The site on this target poses a mixed chemical problem. A patch of small and branched nonpolar side chains on neighbouring helices could accept a greasy surface, but lysines and acids surround it, and a nearby loop offers polar groups. A binder has to bury the nonpolar part without leaving the charged and polar parts unanswered. The target is the UPF0297 protein bpr_I2617, a bacterial protein, and the binder is a nanobody.

Target sequence: MADQDLGNTQYFKVEVEPETGVKKVLSVVYDALLEKGYNPVNQIVGYIMSGDPTYITSHQGARSLIMKVERDELVEEMLTEYIKSNDWARK

Starting nanobody sequence: QVQLQESGGGLVQAGGSLRLSCAVSGITVSEAVMYWYRQAPGKQRELVAIILDERFRDYADSAKGRFTISRDNTKNTVYLQMDNLKPEDTAVYYCNAYLFLRSYWGQGTQVTVSS

The predicted pose of the binder on its target:
């Protein structure tokens, strides 16, 4: 059951949604690229725009993991997090 | 303190099976990316299997169809079921946990497959 805030009649646990598998995949990919000396943003963007998995190192299983995510899922995850971090949904 | 303790290794005849366990304390396995690696004498350590969750599970080509990685979140334990073992599978097997920016390793368990 998702948590609700405490100040709005009913309170739930703060954590409404567990960290997604896509987010965990991205963290592995980011670190693997950094360890191999790449700019992770450049490489991840290159993969998303081209579909060419060789942008992503095989180190730490990164290529295998990212290839299990559809590219639009990657974009959706990133945009969702960007929207949350910029608080666009508050009104 | 984070600790990973492998067990279940041993000597087995070719064609046999073993189940390795990795008991984890100090972190929650469901929050980590869990790996099995192996290292045969004179060879580089190589990735064998990955589990993040049911969707994100994969294997090295040498392990596909024979090995199965799984986890039991209630016991905070990861497993490697190894079937149809071959002499080439002889190695020290290591459990590895990756949790954002940090990697944790077990001490390893020896698997020896005799022909």
């Amino acid at each position: 059951m998702a948590d609700q805030d405490l100040g709005n009649t009913q309170y739930f646990k703060v954590e409404v949604e567990p960290e997604t598998g896509v987010k965990k995949v991205l963290s592995v990919v980011y670190d693997a690229l950094l360890e191999k000396g790449y700019n992770p943003v450049n490489q991840i963007v290159g993969y998303i725009m081209s579909g060419d998995p060789t942008y992503i190192t095989s180190h730490q299983g990164a290529r295998s993991l990212i290839m299990k995510v559809e590219r639009d899922e990657l974009v959706e995850e990133m945009l969702t997090e960007y929207i949350k971090s910029n608080d666009w949904a508050r009104k | 303190q984070v600790q990973l303790q492998e067990s279940g290794g041993g000597l087995v005849q070719a064609g046999g099976s073993l189940r390795l366990s990795c008991a984890v304390s100090g972190i929650t396995v469901s929050e980590a990316v869990m790996y099995w690696y192996r290292q045969a004498p004179g060879k580089q350590r190589e990735l064998v299997a990955i589990i993040l969750d049911e969707r994100f599970r994969d294997y090295a080509d040498s392990a596909k169809g024979r090995f199965t990685i799984s986890r039991d979140n209630t016991k905070n334990t990861v497993y490697l079921q190894m079937d149809n073992l071959k002499p080439e599978d002889t190695a020290v097997y290591y459990c590895n946990a990756y949790l954002f920016l940090r990697s944790y390793w077990g001490q390893g368990t020896q698997v020896t497959v005799s022909s």

Residues are numbered sequentially along each chain, not by an antibody scheme. The nonpolar patch includes target Val25, Val28 and Leu65, the charged groups include Lys24, Asp31, Lys68 and Glu73, and the loop contributes Gln60 and Gly61. Structures and outcomes alike were computed, not measured, so every effect on binding is a prediction read from models. Whether any of these nanobodies binds in reality is unknown.

Each mutant was built on the incumbent, the best design up to that point, and compared with it.

### Mutant 1: Tyr35Phe + Arg57Gly

The Tyr35Phe + Arg57Gly mutant was disfavored by the calculation, and the starting design remained the incumbent. In CDR1, the Tyr35 side chain had hydrogen-bonded to the backbone of target Gln60 and rested against that residue. In CDR2, the backbone of Arg57 had hydrogen-bonded to target Lys68. The mutant complex had no reliable placement, so neither new contact could be read. Phe35 has no hydroxyl to replace the lost hydrogen bond, which may have contributed, but the two mutations were not separated.

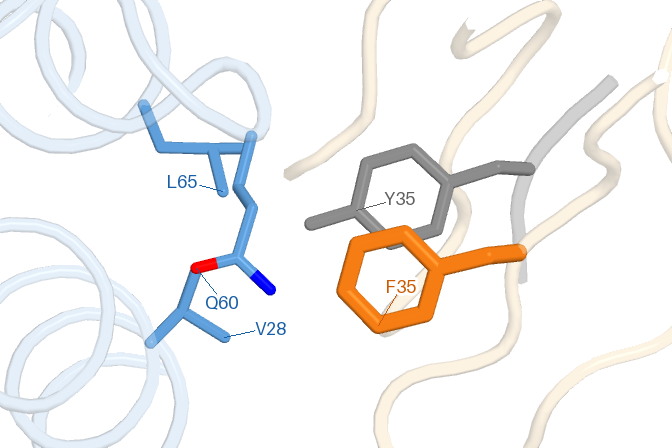
Tyr35Phe near target Val28, Gln60 and Leu65, with the old side chain in gray, the new one in orange and the target's residues in blue. These views use one predicted model apiece and draw its polar contacts as dashes; the description keeps to bonds found in a majority of the models.

### Mutant 2: Ser30Asp + Tyr98Gln

Predicted binding was reduced by Ser30Asp + Tyr98Gln, and the incumbent stayed. The backbone of Ser30, in CDR1, had hydrogen-bonded to target Lys24. Tyr98, in CDR3, had lain against target Val28, Asp31 and Gln60 and hydrogen-bonded to Asp31. The model gave no dependable position for either replacement. Gln98 lacks an aromatic ring to cover this surface, a possible reason, though the share of each mutation is unknown.

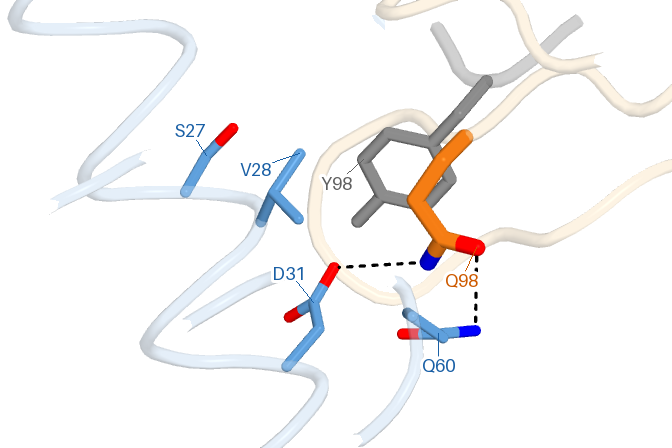
Tyr98Gln near target Ser27, Val28, Asp31 and Gln60.

### Mutant 3: Phe56Leu + Phe100Leu

With Phe56Leu + Phe100Leu, predicted affinity decreased and the incumbent was kept. Phe56, in CDR2, had covered target Gly21, Val25, Lys68 and Val69, whereas Phe100, in CDR3, had made no lasting contact with the target. The mutant's binding arrangement was unresolved. Leu56 is nonpolar but lacks the aromatic ring, so poorer coverage there is a plausible but unisolated cause.

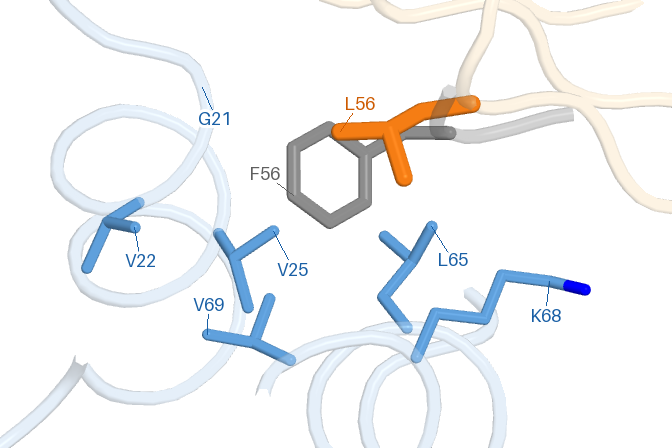
Phe56Leu near target Gly21, Val22, Val25, Leu65, Lys68 and Val69.

### Mutant 4: Tyr98Ser

Tyr98Ser, tested alone, was disfavored by the calculation, leaving the incumbent in place. The mutation removed the CDR3 ring that had rested on target Val28, Asp31 and Gln60, together with its hydrogen bond to Asp31. No trustworthy pose emerged for Ser98. Its side chain is small and polar, and probably could not cover the same surface.

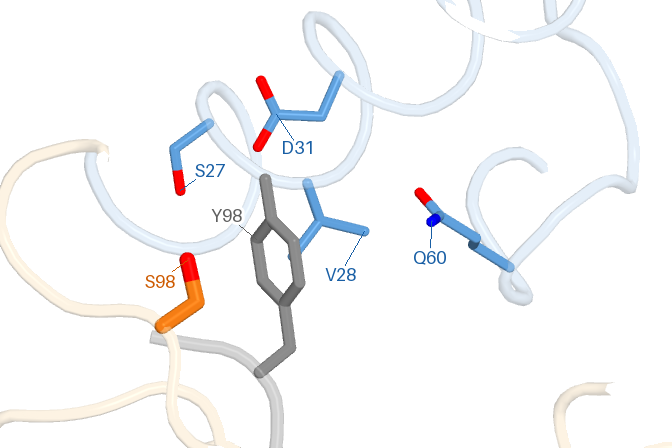
Tyr98Ser near target Ser27, Val28, Asp31 and Gln60.

### Mutant 5: Tyr98Phe + Leu99Gly

The calculation strongly favored Tyr98Phe + Leu99Gly, and this mutant became the incumbent. Phe98 gave up the hydrogen bond to target Asp31 but kept contact with Val28, Asp31 and Gln60 and reached Ala32 and Glu35 as well. Leu99 had made no steady contact, and Gly99 only grazed Asp31. Elsewhere, the nanobody's Tyr37 gained a hydrogen bond to Gln60, Leu52 met Gly21, and Phe56 reached Leu65. A nonpolar ring at position 98 may suit the patch better than a phenol, but the benefit belongs to the pair as tested.

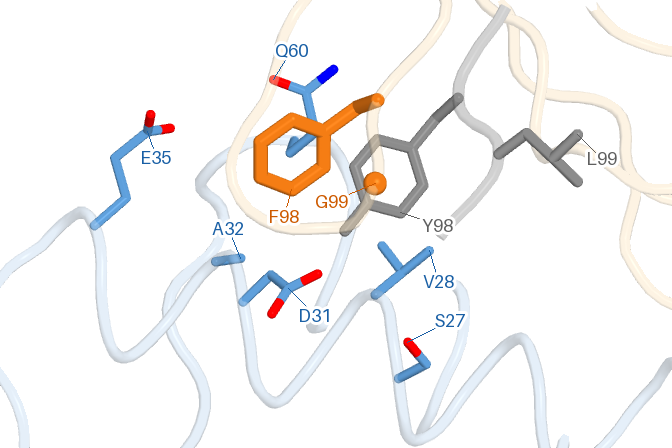
Tyr98Phe + Leu99Gly near target Ser27, Val28, Asp31, Ala32, Glu35 and Gln60.

### Mutant 6: Tyr35Trp

Tyr35Trp reduced predicted binding by a large margin, and the incumbent was retained. Tyr35 had supplied a side-chain hydrogen bond to the backbone of target Gln60 as well as contact with that residue. The model did not settle on a position for Trp35. Trp is aromatic but bulkier and has no phenol hydroxyl, so it was probably a poor substitute here.

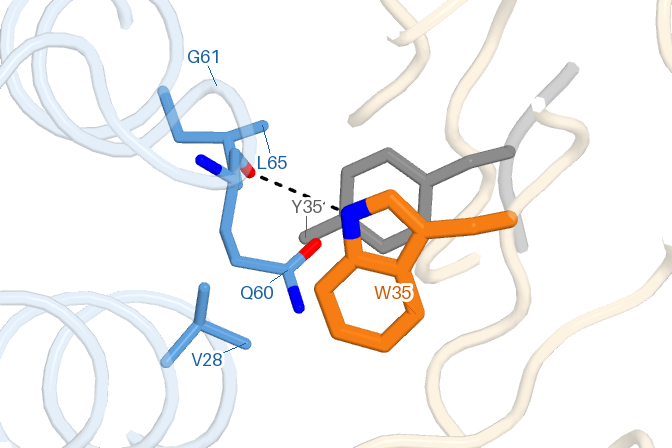
Tyr35Trp near target Val28, Gln60, Gly61 and Leu65.

### Mutant 7: Arg55Asn + Phe98Gly

For Arg55Asn + Phe98Gly, predicted affinity fell sharply, so the incumbent did not change. Arg55, in CDR2, had formed a salt bridge with target Glu73 and a side-chain hydrogen bond to the backbone of Lys68. Phe98 had covered Val28, Asp31, Ala32, Glu35 and Gln60. The mutant pose was too uncertain to show replacements. Asn55 carries no positive charge and Gly98 has no ring; either loss could have mattered.

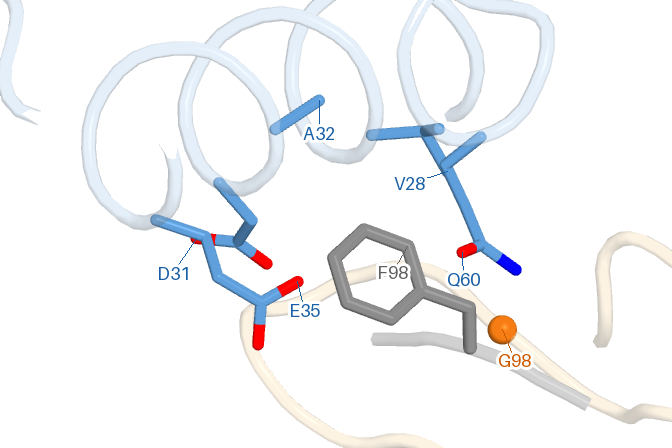
Phe98Gly laid onto the earlier design's pose, near target Val28, Asp31, Ala32, Glu35 and Gln60.

### Mutant 8: Tyr35Glu + Arg55Tyr

Tyr35Glu + Arg55Tyr was heavily disfavored by the calculation, and the incumbent stood. The mutations removed the Tyr35 phenol beside target Gln60 and the Arg55 charge paired with Glu73. New contacts could not be assigned with confidence. Tyr55 cannot replace the positive charge, a likely handicap, but the result does not divide the blame between the two positions.

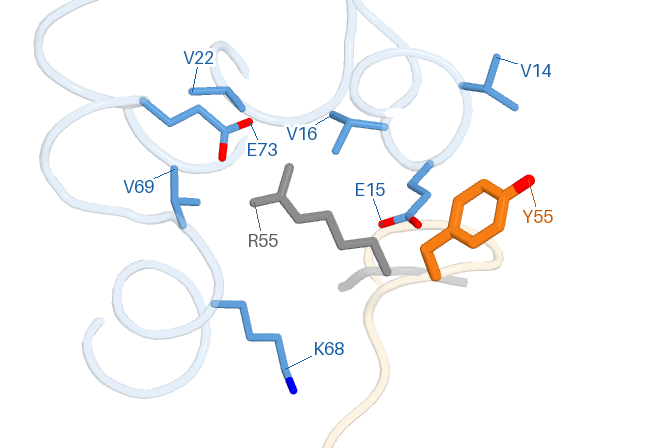
Arg55Tyr laid onto the earlier design's pose, near target Val14, Glu15, Val16, Val22, Lys68, Val69 and Glu73.

### Mutant 9: Tyr35Met

Tyr35Met brought a large predicted loss of binding and was not carried forward. Once again the starting point was a tyrosine that hydrogen-bonded to the backbone of target Gln60 and lay against it. The position of Met35 remained unclear. Met is nonpolar and has neither the ring nor the hydroxyl, which probably explains at least part of the loss.

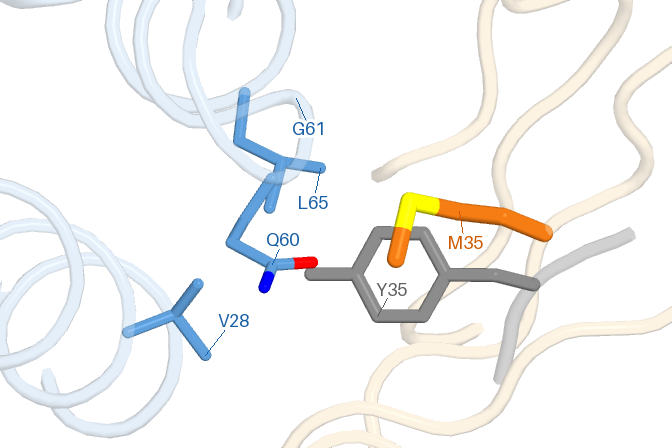
Tyr35Met near target Gln60, Gly61, Val28 and Leu65.

### Mutant 10: Glu31Asp + Arg57Ile

Predicted binding was reduced by Glu31Asp + Arg57Ile, and the incumbent remained. Residue 31, in CDR1, touched target Lys24 only lightly both before and after. Ile57 preserved the backbone hydrogen bond to Lys68. Leu52 exchanged contact with Gly21 for Val25, and Phe56 lost Leu65. These modest shifts do not clearly explain the result, and neither mutation can be singled out.

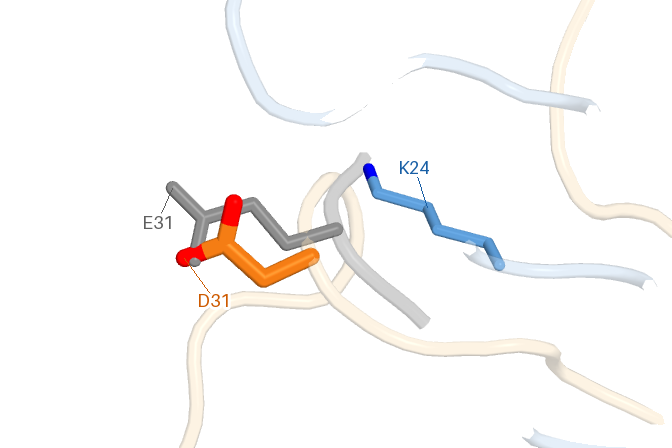
Glu31Asp near target Lys24.

### Mutant 11: Arg57Ile + Phe100Asn

Arg57Ile + Phe100Asn was favored by the calculation and became the incumbent, carrying both mutations forward. The backbones of Ile57 and Asn100 kept the hydrogen bonds to target Lys68 and Asp31, respectively, that Arg57 and Phe100 had made. Phe56 lost its contact with Leu65. The listed contacts therefore do not account for the gain, nor do they show which mutation produced it.

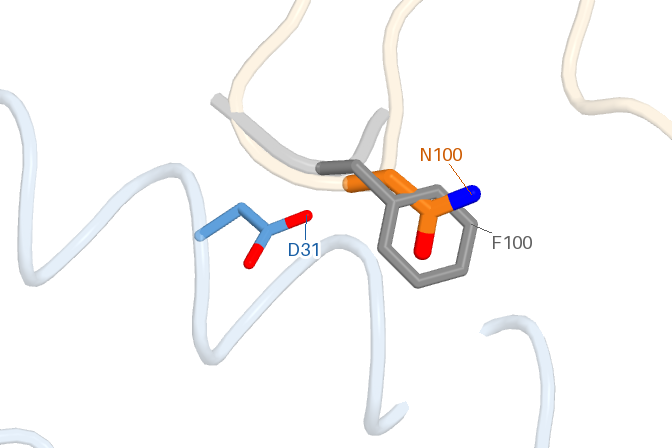
Phe100Asn near target Asp31.

### Mutant 12: Glu31Asp

Glu31Asp alone left predicted binding essentially unchanged, so the incumbent was kept. Glu31 had formed a salt bridge with target Lys24, and Asp31 did the same. The neighbouring Ser30 gained a backbone hydrogen bond to Lys24. Both side chains are acidic, which probably explains why the exchange was tolerated.

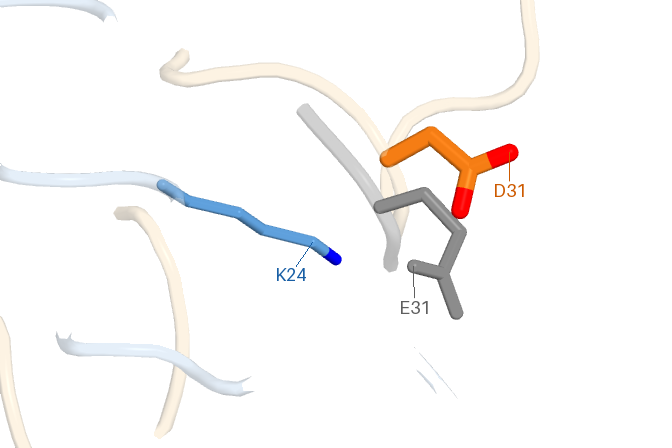
Glu31Asp near target Lys24.

### Mutant 13: Leu101Ala

Leu101Ala improved predicted binding and became the incumbent. In CDR3, Leu101 had rested against target Asp31 and Leu34 while its backbone hydrogen-bonded to Asp31. Ala101 lost the side-chain contacts but kept the hydrogen bond. Tyr37 now lay against Gln60, and Phe56 regained Leu65. The smaller side chain may have allowed a better overall fit, although that is only an inference.

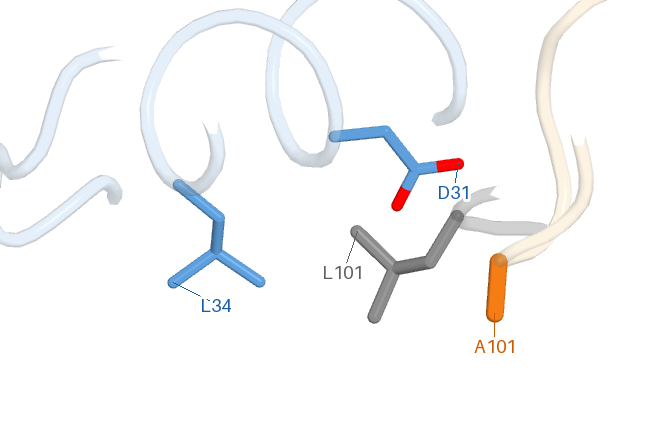
Leu101Ala near target Asp31 and Leu34.

### Mutant 14: Phe56Tyr

Phe56Tyr was strongly disfavored by the calculation, and the incumbent held. Phe56 had covered target Gly21, Val25, Leu65, Lys68 and Val69; Tyr56 lost Val25 and Leu65. Leu52 also lost Gly21, and the Arg55 side chain lost its hydrogen bond to the Lys68 backbone. The added hydroxyl is polar and probably suited this largely nonpolar pocket poorly.

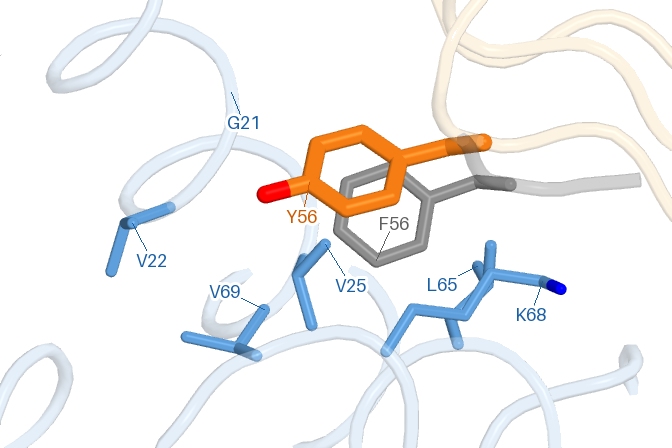
Phe56Tyr near target Gly21, Val22, Val25, Leu65, Lys68 and Val69.

### Mutant 15: Gly99Arg + Asn100His

A large drop in predicted affinity followed Gly99Arg + Asn100His, and the incumbent was unchanged. Gly99 had lightly brushed target Ser27, Val28 and Asp31, while the Asn100 backbone hydrogen-bonded to Asp31. The altered loop had no well-defined placement. Arg99 is far larger than glycine and may have crowded the surface, but the effect of His100 was not separated.

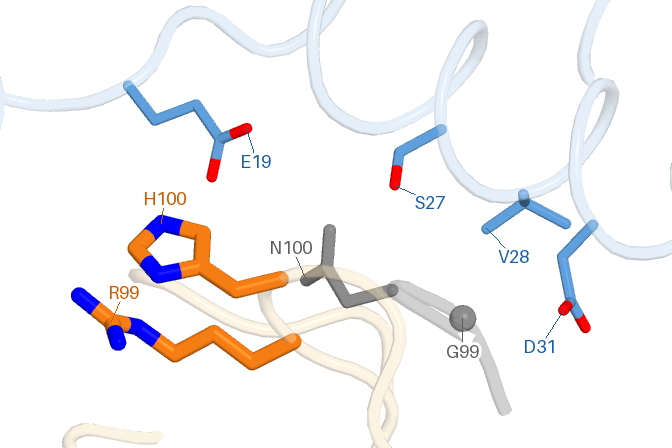
Gly99Arg + Asn100His near target Glu19, Ser27, Val28 and Asp31.

### Mutant 16: Val33Trp + Phe98Met

Val33Trp + Phe98Met greatly reduced predicted binding, and the incumbent stayed. Val33, in CDR1, had touched target Val28; Trp33 spread over Ser27, Val28 and Asp31. Met98 retained only Gln60 from the broad surface covered by Phe98, and Tyr37 lost its contacts with Gln60. Leu52 gained contacts with Lys24, Val25 and Val28 but left Gly21. Met98's lack of an aromatic ring may have weakened coverage, though the mutations were tested together.

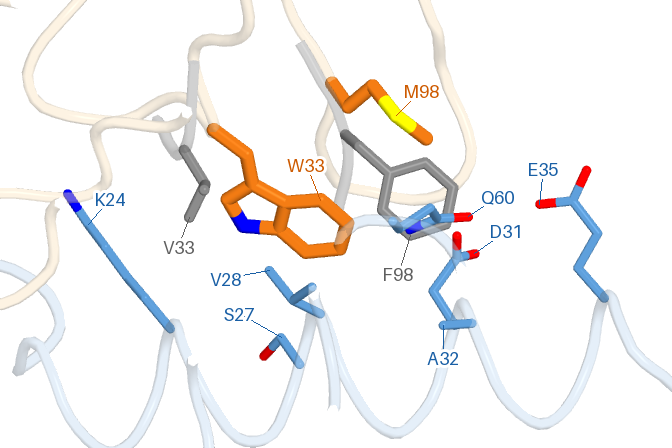
Val33Trp + Phe98Met near target Lys24, Ser27, Val28, Asp31, Ala32, Glu35 and Gln60.

### Mutant 17: Leu52Phe + Asp58Arg

The calculation strongly disfavored Leu52Phe + Asp58Arg, leaving the incumbent as it was. In CDR2, Leu52 had contacted target Gly21 and Lys24, while Asp58 hydrogen-bonded to Ser64 and lay against Lys68. The mutant interface could not be resolved. Arg58 would place positive charge near Lys68, a probable source of repulsion, but the role of Phe52 is unknown.

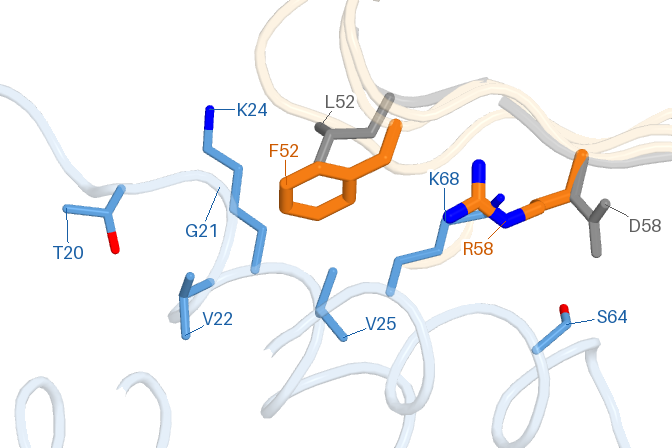
Leu52Phe + Asp58Arg laid onto the earlier design's pose, near target Thr20, Gly21, Val22, Lys24, Val25, Ser64 and Lys68.

### Mutant 18: Arg55Pro

Arg55Pro cost much of the predicted affinity, and the incumbent was retained. The salt bridge with target Glu73 and the hydrogen bond to the Lys68 backbone disappeared, leaving Pro55 with slight contact to Lys68. Tyr37 and Phe56 lost contact with Gln60 and Leu65, respectively. Asp53 gained a salt bridge with Lys24, but this evidently did not compensate. Proline's lack of charge is the simplest likely reason.

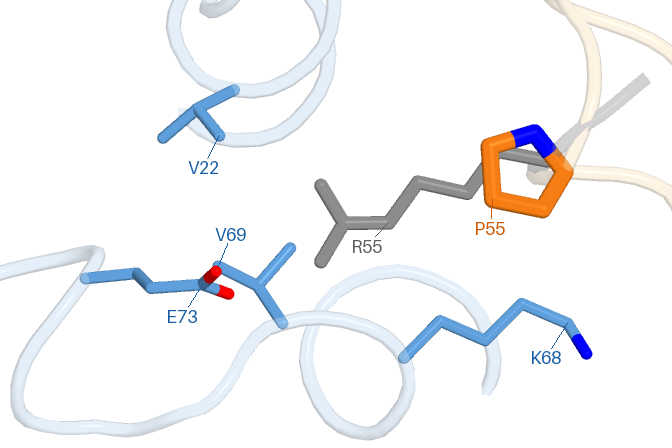
Arg55Pro near target Val22, Lys68, Val69 and Glu73.

### Mutant 19: Ile50Thr + Phe56Ile

Ile50Thr + Phe56Ile was disfavored by a wide margin, and the incumbent was not replaced. Thr50 kept contact with target Leu65 but lost Gly61. Ile56 retained only Gly21 from the surface covered by Phe56. Arg55 lost its hydrogen bond to the Lys68 backbone, while Asp58 gained a salt bridge with Lys68. Reduced nonpolar coverage by the smaller Ile56 is a plausible cause, but Thr50 may have contributed.

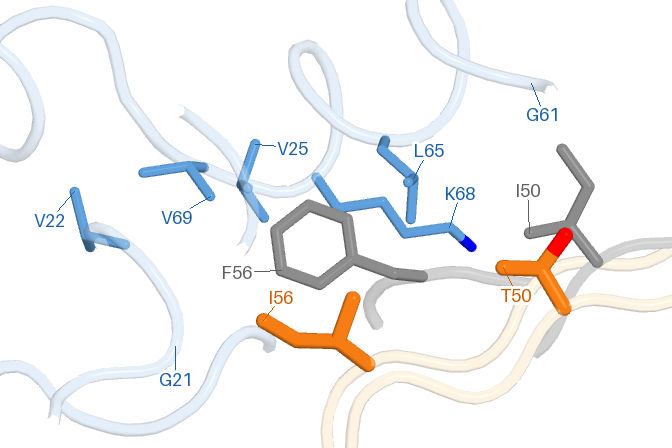
Ile50Thr + Phe56Ile near target Gly21, Val22, Val25, Gly61, Leu65, Lys68 and Val69.

### The final design and what the target favors

The overall best design was the Leu101Ala mutant, which also carried Tyr98Phe, Leu99Gly, Arg57Ile and Phe100Asn. Its predicted binding was far better than that of the starting nanobody.

Final nanobody sequence: QVQLQESGGGLVQAGGSLRLSCAVSGITVSEAVMYWYRQAPGKQRELVAIILDERFIDYADSAKGRFTISRDNTKNTVYLQMDNLKPEDTAVYYCNAFGNARSYWGQGTQVTVSS

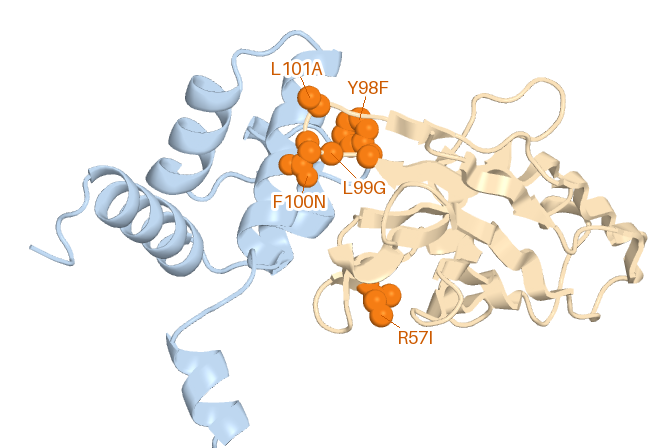
The whole final complex, with the target in pale blue, the binder in pale orange and the side chains that differ from the start as orange spheres.

The predictions favor a binder that places aromatic rings on the nonpolar patch and polar or charged groups at its edges. Position 98 favored Phe: Gln, Ser, Gly and Met all accompanied losses, although only Ser was tested alone. Position 56 also favored Phe. Tyr alone was much worse, and Leu and Ile fared poorly in pairs.

Tyr35 should be kept for its hydrogen bond to the Gln60 backbone; Trp and Met failed alone, and Phe and Glu failed in pairs. Position 55 favored the positive charge of Arg opposite Glu73, since Pro failed alone and Asn and Tyr failed in pairs. An acid at position 31 suited Lys24, with Glu and Asp nearly equivalent once tested alone. Asp58 is best kept near Ser64 and Lys68, though the case against Arg there comes from a pair.

In CDR3, small Ala101 was favored on direct evidence. Gly99 and Asn100 belonged to favored pairs, so their separate value is unproven, as is that of Ile57. Val33, Ile50 and Leu52 are sensible to retain, but their replacements were never isolated. The main things to avoid are losing the ring at 98, adding a hydroxyl at 56, and giving up the phenol at 35 or the charge at 55.